Biochemist: The target is a CdiI C-terminal domain-containing protein from Comamonas.

Target sequence: MTFNIKISKDTKCENGFHYEIDIGAHREVVPIMTTRWSPEAYKRQWVEALEFLVASRSSRCALITCIQPESVSYGITYWALFREGDFVYFQERFIRYGYRRFLISPMTVDRYMPDRMEGTFEEYSQISEWVLPISDIQKFLLSINDGYFQKHHL

Starting nanobody, numbered sequentially along the chain: QVQLQESGGGLVQAGGSLRLSCAASGNISRYNRLGWYRQAPGKEREFVASIVLSVITKYADSVKGRFTISRDNAKNTVYLQMNSLKPEDTAVYYCAVSLDNRVGTRGDYDYWGQGTQVTVSS

The two are predicted to dock like this:
């Protein structure tokens, strides 16, 4: 049971990219748009969001997975992460700019996204949601940092 | 492959208690999601309870506060403790297991038991 998220180049599409996400046994591989953000910008956002999540036992964050130029986009695609103590709940979501276009950005999605249970009480059984222990997030973050230390100890 | 066999069903008077057991033929600790479902005659199978990552439980509203799901990896068994039973709880009860870590009441389980009858008389 592990958490992982990464971007890789699409071998079948010149200049195309995919992101891959593992939420324990659940795995997705999805094309990711790099017209506005570089792969490195997505990765930086993910790491910063996850670091914020692990800092507090009652926190939430968004992992941005699609951001396009505002001239062609209605909103932002993301994974919503909700921390409840030692556990993190994952939901794939989309937030529309709407009349809030000036307020909603990659830096504010976590602030404006609906709460974990919001809008789902009647159809609770139809929510797609996964759970992992926070330790899997911590292990992922350590694996990124430990690569540097491993090189210096060989 | 795992095979599941429920036991502990039977006839009980309203207000009584039963404990269902679900014995697994293989190592149950591999399965992140365990569940109980029930089906009354002429009705669709419905969610009763689930446990994910051994600690995260969810219950149907109709059984909340009366039923408790648990697992015992050492005994390779899933349990459903049913208290304050009502005639409406009369059904065939099925246990199920899945490798995935999904939360909620819907989704495919990898393996299902054969079921055990619970009958609650008024």
């Amino acid at each position: 049971m592990t958490f992982n998220i990464k971007i890789s180049k699409d071998t079948k599409c010149e200049n195309g990219f995919h992101y891959e996400i593992d939420i324990g046994a659940h795995r997705e591989v999805v094309p990711i748009m790099t017209t506005r953000w570089s792969p490195e910008a997505y990765k930086r956002q993910w790491v910063e969001a996850l670091e914020f999540l692990v800092a507090s036992r009652s926190s939430r964050c968004a992992l941005i997975t699609c951001i396009q130029p505002e001239s062609v986009s209605y909103g932002i695609t993301y994974w919503a992460l909700f921390r409840e103590g030692d556990f993190v709940y994952f939901q794939e979501r989309f937030i529309r700019y709407g009349y809030r276009r000036f307020l909603i950005s990659p830096m504010t999605v976590d602030r404006y996204m609906p709460d974990r249970m919001e809008g789902t009480f009647e159809e609770y059984s139809q929510i797609s949601e996964w759970v992992l222990p926070i330790s899997d997030i911590q292990k992922f973050l350590l694996s990124i940092n430990d690569g540097y230390f491993q090189k210096h100890h060989l | 492959q795992v095979q599941l066999q429920e036991s502990g069903g039977g006839l009980v008077q309203a207000g009584g208690s039963l404990r269902l057991s679900c014995a697994a033929s293989g190592n149950i600790s591999r399965y992140n999601r365990l569940g109980w479902y029930r089906q009354a005659p002429g009705k669709e199978r419905e969610f009763v309870a689930s446990i994910v990552l051994s600690v995260i439980t969810k219950y149907a509203d109709s059984v909340k506060g009366r039923f408790t799901i648990s697992r015992d990896n050492a005994k390779n068994t899933v349990y459903l403790q049913m208290n304050s039973l009502k005639p409406e709880d009369t059904a065939v009860y099925y246990c199920a297991v899945s490798l995935d870590n999904r939360v909620g009441t819907r989704g495919d389980y990898d393996y299902w038991g054969q079921g055990t009858q619970v009958t609650v008389s008024s």

Structural biologist: All structures and binding effects here, however believable, are computed rather than measured.

Biochemist: What does V52F+R102L do to the nanobody?

Structural biologist: It is predicted to diminish binding greatly. At the start, V52 in CDR2 rests against target V131, while R102 in CDR3 hydrogen-bonds to target S128 and lies against W130. The variant cannot be placed reliably. Phenylalanine may crowd its site, and leucine has no hydrogen-bonding side chain, so either could be responsible.

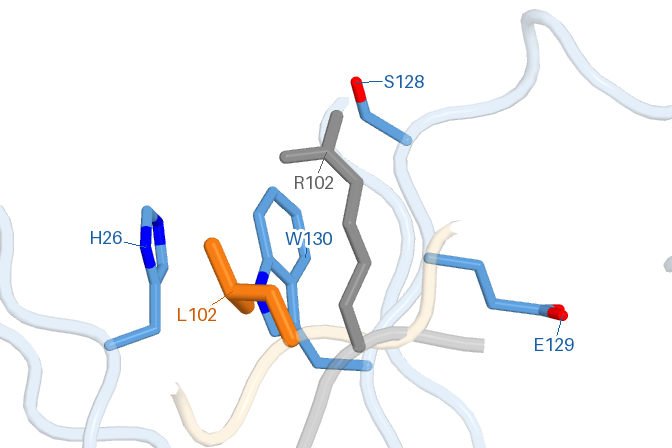
R102L overlaid on the earlier pose, with the old side chain gray, the new one orange, and target H26, S128, E129 and W130 blue. The close-ups each come from a single predicted structure, whose polar contacts are dashed; the text follows the consensus of the predictions, so the two can differ.

Biochemist: How about L53K+T105S?

Structural biologist: That is a far poorer predicted binder than the start, with no dependable pose. Binder L53 sits among target F87, V131 and L132, whereas T105 in CDR3 has no lasting contact. Putting a charge into that hydrophobic patch seems the likelier problem.

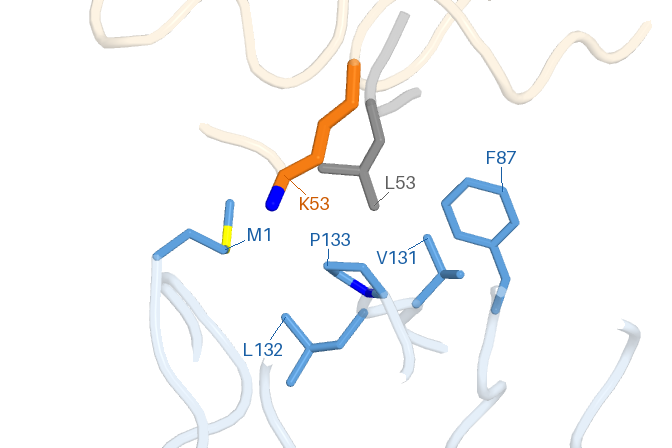
L53K overlaid on the earlier pose, beside target F87, V131 and L132.

Biochemist: And V55S+R102L+R106K?

Structural biologist: Predicted binding diminishes sharply. Originally, binder V55 meets target F87, binder R102 engages target S128 and W130, and binder R106 just grazes target Q126. The new contacts are uncertain. R102L has now appeared in two losses, but never alone, and serine could also weaken the hydrophobic contact with F87.

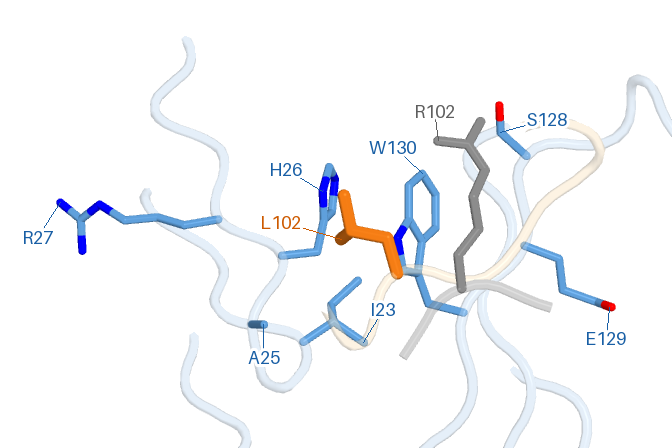
R102L superimposed on the earlier pose, near target H26, S128 and W130.

Biochemist: What happens with N32V+I56F+V103R?

Structural biologist: It is a much poorer predicted binder, so the start remains the current lead. N32 in CDR1 touches target M1, and I56 in CDR2 covers target F87 and V131. Binder V103 nestles against target Y89 and V131, pairing its backbone with that of E129. No convincing complex emerges, perhaps because the larger residues at 56 and 103 do not fit.

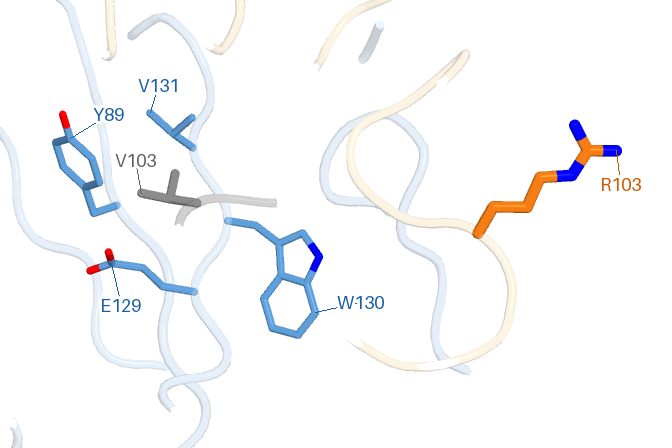
V103R overlaid on the earlier pose, among target Y89, E129, W130 and V131.

Biochemist: What about R30S+K58F?

Structural biologist: This pair is predicted to boost binding greatly and becomes the current lead. Position 30 in CDR1 has no steady contact before or after. In CDR2, K58 only brushes target Y124, but F58 lies against both F121 and Y124. A ring meeting aromatic neighbours plausibly explains the gain, though the edit is not isolated. Binder D61 also reaches target F121, and binder R106 now contacts target I127 and hydrogen-bonds to S128.

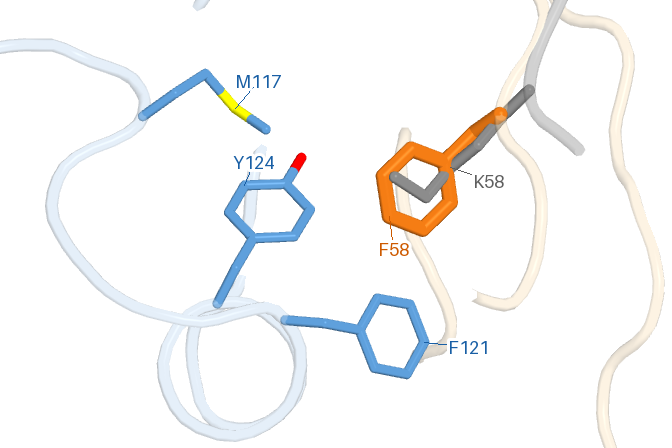
K58F with target M117, F121 and Y124.

Biochemist: From there, what does D100N+R102E do?

Structural biologist: It is probably a poorer predicted binder, and is not kept. In CDR3, D100 hydrogen-bonds to target W130, whereas N100 merely skims A25 and W130. Binder E102 still leans on W130 but lacks arginine's bond to target S128. The lost hydrogen bonds may account for a decline.

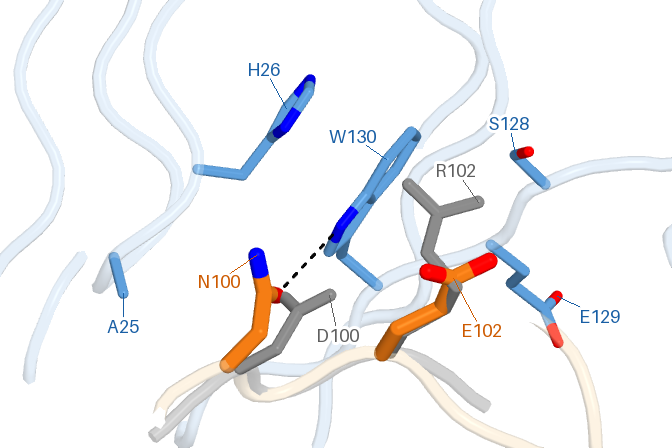
D100N+R102E with target A25, S128 and W130.

Biochemist: How does L53I+R106I fare?

Structural biologist: It is predicted to diminish binding. Binder I53 keeps leucine's hydrophobic partners and adds target P133. Binder I106 touches target Q126, giving up I127 and the bond to S128. Although binder R102 and V103 gain contacts, F58 loses target F121 and Y124, and binder D61 loses F121. Those losses may outweigh the gains.

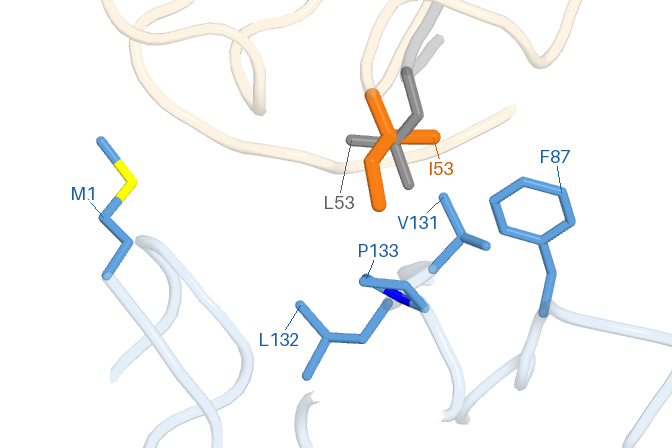
L53I with target F87, V131, L132 and P133.

Biochemist: And S54E+L99F+G104Y?

Structural biologist: That variant is a better predicted binder, and all three edits carry forward. In CDR3, G104 hardly reaches target Y124, while Y104 spreads across F121, Y124 and S125. Binder position 54 still has no steady contact, and 99 still only grazes target A25, so the tyrosine is the likeliest contributor. Elsewhere in the binder, R102 and V103 add contacts with target S128 and E129 respectively, while D61 and R106 lose their recent gains.

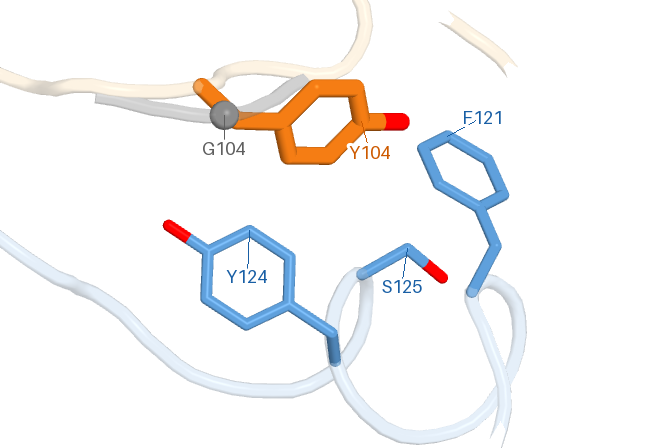
G104Y with target F121, Y124 and S125.

Biochemist: What comes of V52W+N101F?

Structural biologist: Binding is predicted to diminish steeply. Besides touching target M1, binder N101 hydrogen-bonds to the target backbone at I23, A25 and V131. Phenylalanine's side chain cannot do that, and tryptophan may be too large for binder V52's place against target V131. The variant has no trustworthy pose to tell these explanations apart.

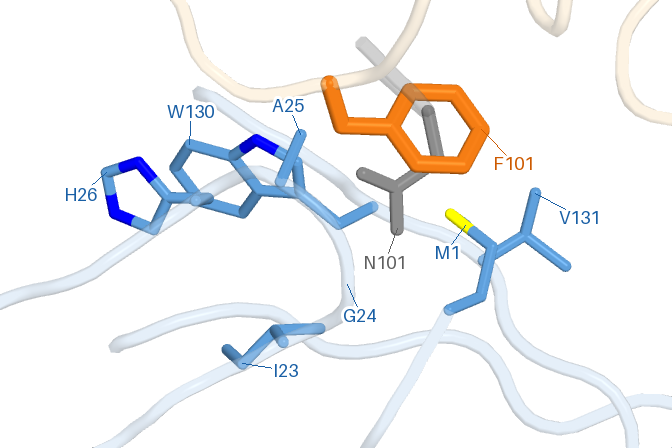
N101F overlaid on the earlier pose, near target I23, A25 and V131.

Biochemist: What about V55D+N101G?

Structural biologist: It is a far poorer predicted binder, with no settled placement. Glycine removes the amide that binder N101 offers the target backbone, and aspartate puts a charge where binder V55 meets target F87. Either could be costly.

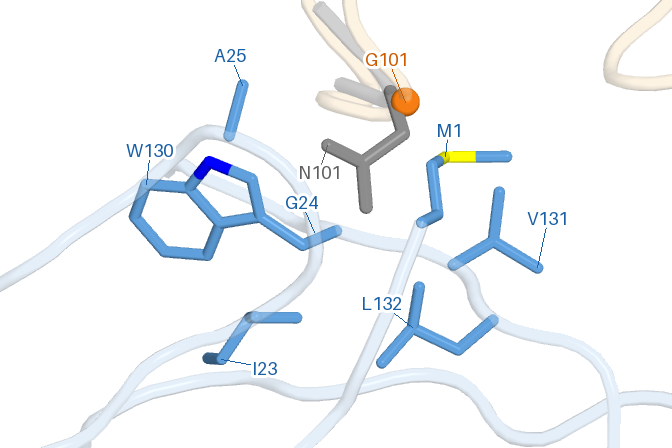
N101G with target I23, G24, A25 and V131.

Biochemist: How does F99Y+Y104L compare?

Structural biologist: These edits are predicted to diminish binding greatly. Binder L104 retains target S125 but loses F121 and Y124, while binder Y99 stays marginal, brushing target M1 as well as A25. Binder V52 loses target V131, although V103 gains target W130. I suspect leucine cannot cover the aromatic patch as tyrosine does.

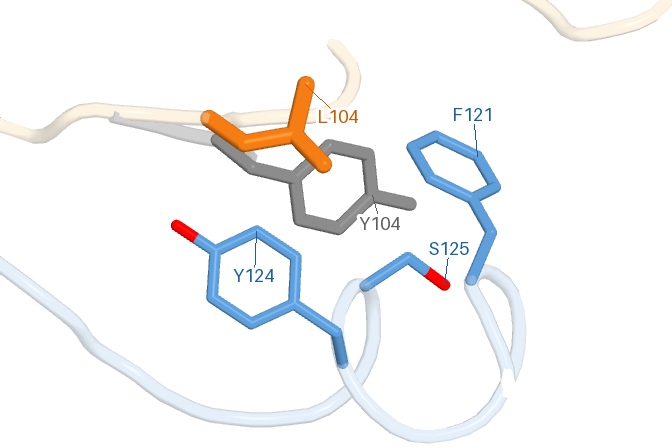
Y104L with target F121, Y124 and S125.

Biochemist: And N32G+F99I+R102K?

Structural biologist: The result is a much poorer predicted binder. In the current lead, N32 touches target M1, F99 skims target A25, and R102 holds target S128 and W130. Lysine keeps the charge but lacks arginine's flat guanidinium group, which may matter here. With three edits and an uncertain pose, the cause stays open.

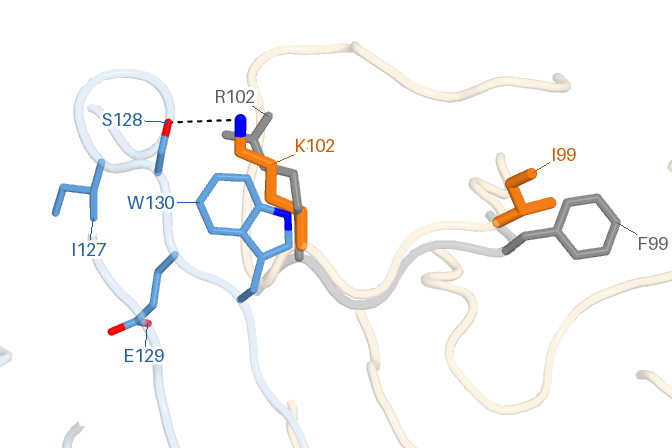
F99I+R102K with target I127, S128, E129 and W130.

Biochemist: What does L53F+D100E+Y104L give?

Structural biologist: A far poorer predicted binder, whose contacts cannot be assigned reliably. Binder D100 by now only grazes target A25. Y104L again removes the ring lying against target F121 and Y124, and phenylalanine may overfill binder L53's site at target F87, V131 and L132.

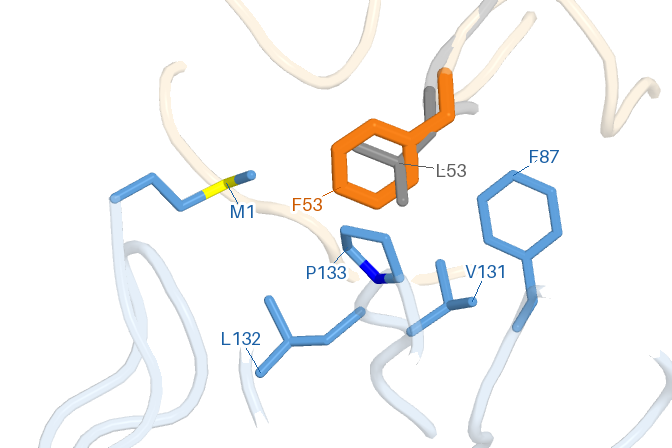
L53F with target F87, V131, L132 and P133.

Biochemist: How about N32R+L53I+I56T?

Structural biologist: Predicted binding diminishes greatly, and no clear pose remains. Binder I56 contacts target F87, Y89 and V131 in the current lead, a setting that may disfavor polar threonine. Isoleucine changes the shape that binder position 53 presents to the same patch, and arginine adds bulk and charge beside target M1. Their effects cannot be separated.

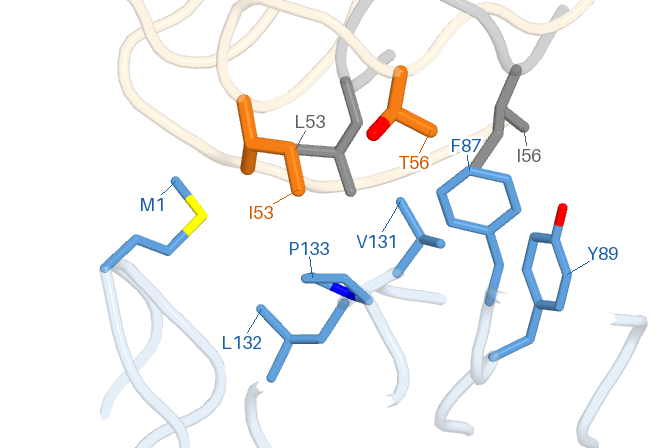
L53I+I56T with target F87, Y89, V131 and L132.

Biochemist: What happens with L34M+N101G?

Structural biologist: This is a much poorer predicted binder, without a reliable placement. L34 in CDR1 has no steady target contact, so suspicion again falls on losing binder N101's side-chain bonds to the target backbone. Methionine could still disturb the nanobody itself.

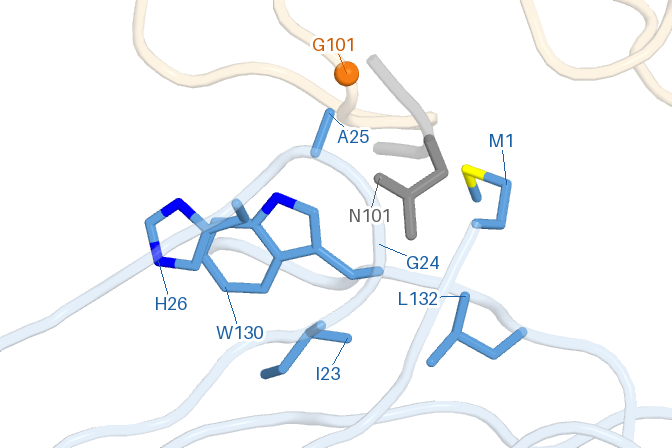
N101G superimposed on the earlier pose, near target I23, A25 and W130.

Biochemist: And N32L+Y104H?

Structural biologist: Together they are predicted to diminish binding sharply. Binder H104 keeps target Y124 and S125, even hydrogen-bonding to the S125 backbone, but loses F121. Binder positions 32 and 101 both lose target M1. New contacts from binder D61 to target F121 and binder V103 to target W130 apparently do not compensate.

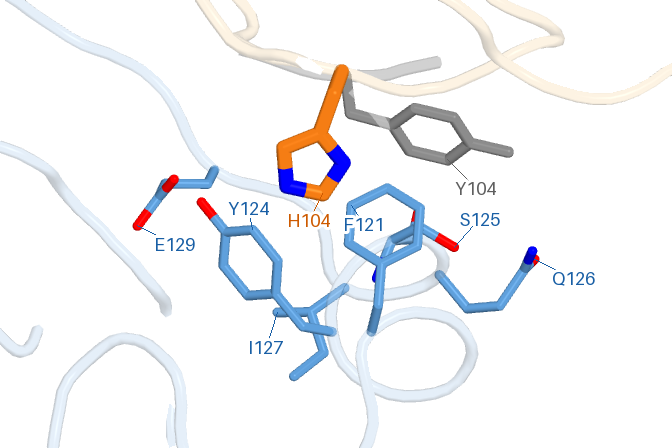
Y104H with target F121, Y124 and S125.

Biochemist: What does F58L+F99Y do?

Structural biologist: It is predicted to boost binding and becomes the current lead. Binder L58 keeps target F121 but gives up Y124, binder Y99 grazes target A25 as phenylalanine does, and binder R102 loses its packing against target S128 while keeping the hydrogen bond. These contacts do not explain the gain. Since F99Y is tolerated here, Y104L looks the likelier cause of their earlier joint loss.

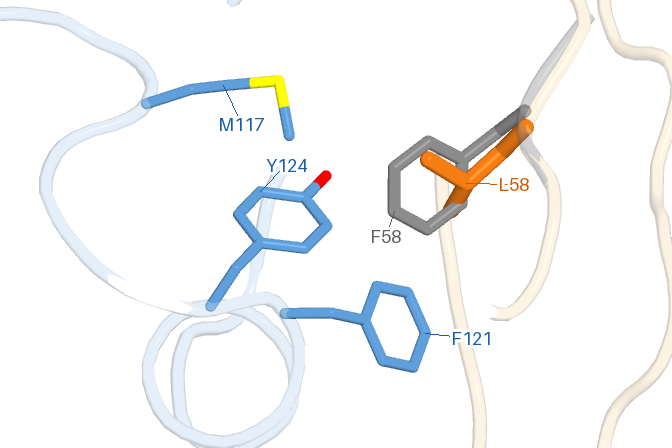
F58L with target M117, F121 and Y124.

Biochemist: Which design comes out best overall?

Structural biologist: The one carrying R30S+S54E+K58L+L99Y+G104Y. It is a far better predicted binder than the start, with a confidently modelled interface.

Final sequence: QVQLQESGGGLVQAGGSLRLSCAASGNISSYNRLGWYRQAPGKEREFVASIVLEVITLYADSVKGRFTISRDNAKNTVYLQMNSLKPEDTAVYYCAVSYDNRVYTRGDYDYWGQGTQVTVSS

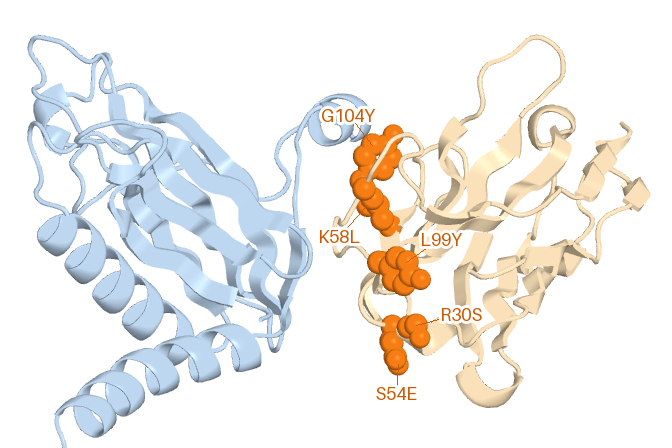
The whole final complex, with the target pale blue, the binder pale orange, and side chains that differ from the start as orange spheres.

Biochemist: So what does this target want from a binder?

Structural biologist: The predictions favor aliphatic side chains at binder V52, L53, V55 and I56, covering the hydrophobic surface around target F87 and V131. In CDR3, they favor asparagine at 101 for bonding to the target backbone, arginine at 102 for target S128 and W130, and a compact valine at 103, set against target Y89 and V131 with its backbone paired to E129.

The clearest room for predicted improvement lies on the target helix bearing F121, Y124 and S125. There the favored binder residues are leucine or phenylalanine at 58 and tyrosine at 104, with framework F47 also meeting target F121 in the final design.

The predictions argue against charged, polar or bulky aromatic replacements at binder 52, 53, 55 and 56, against replacing N101, R102 or V103, and against shrinking Y104. Because every variant combines edits, each single-position preference remains an inference.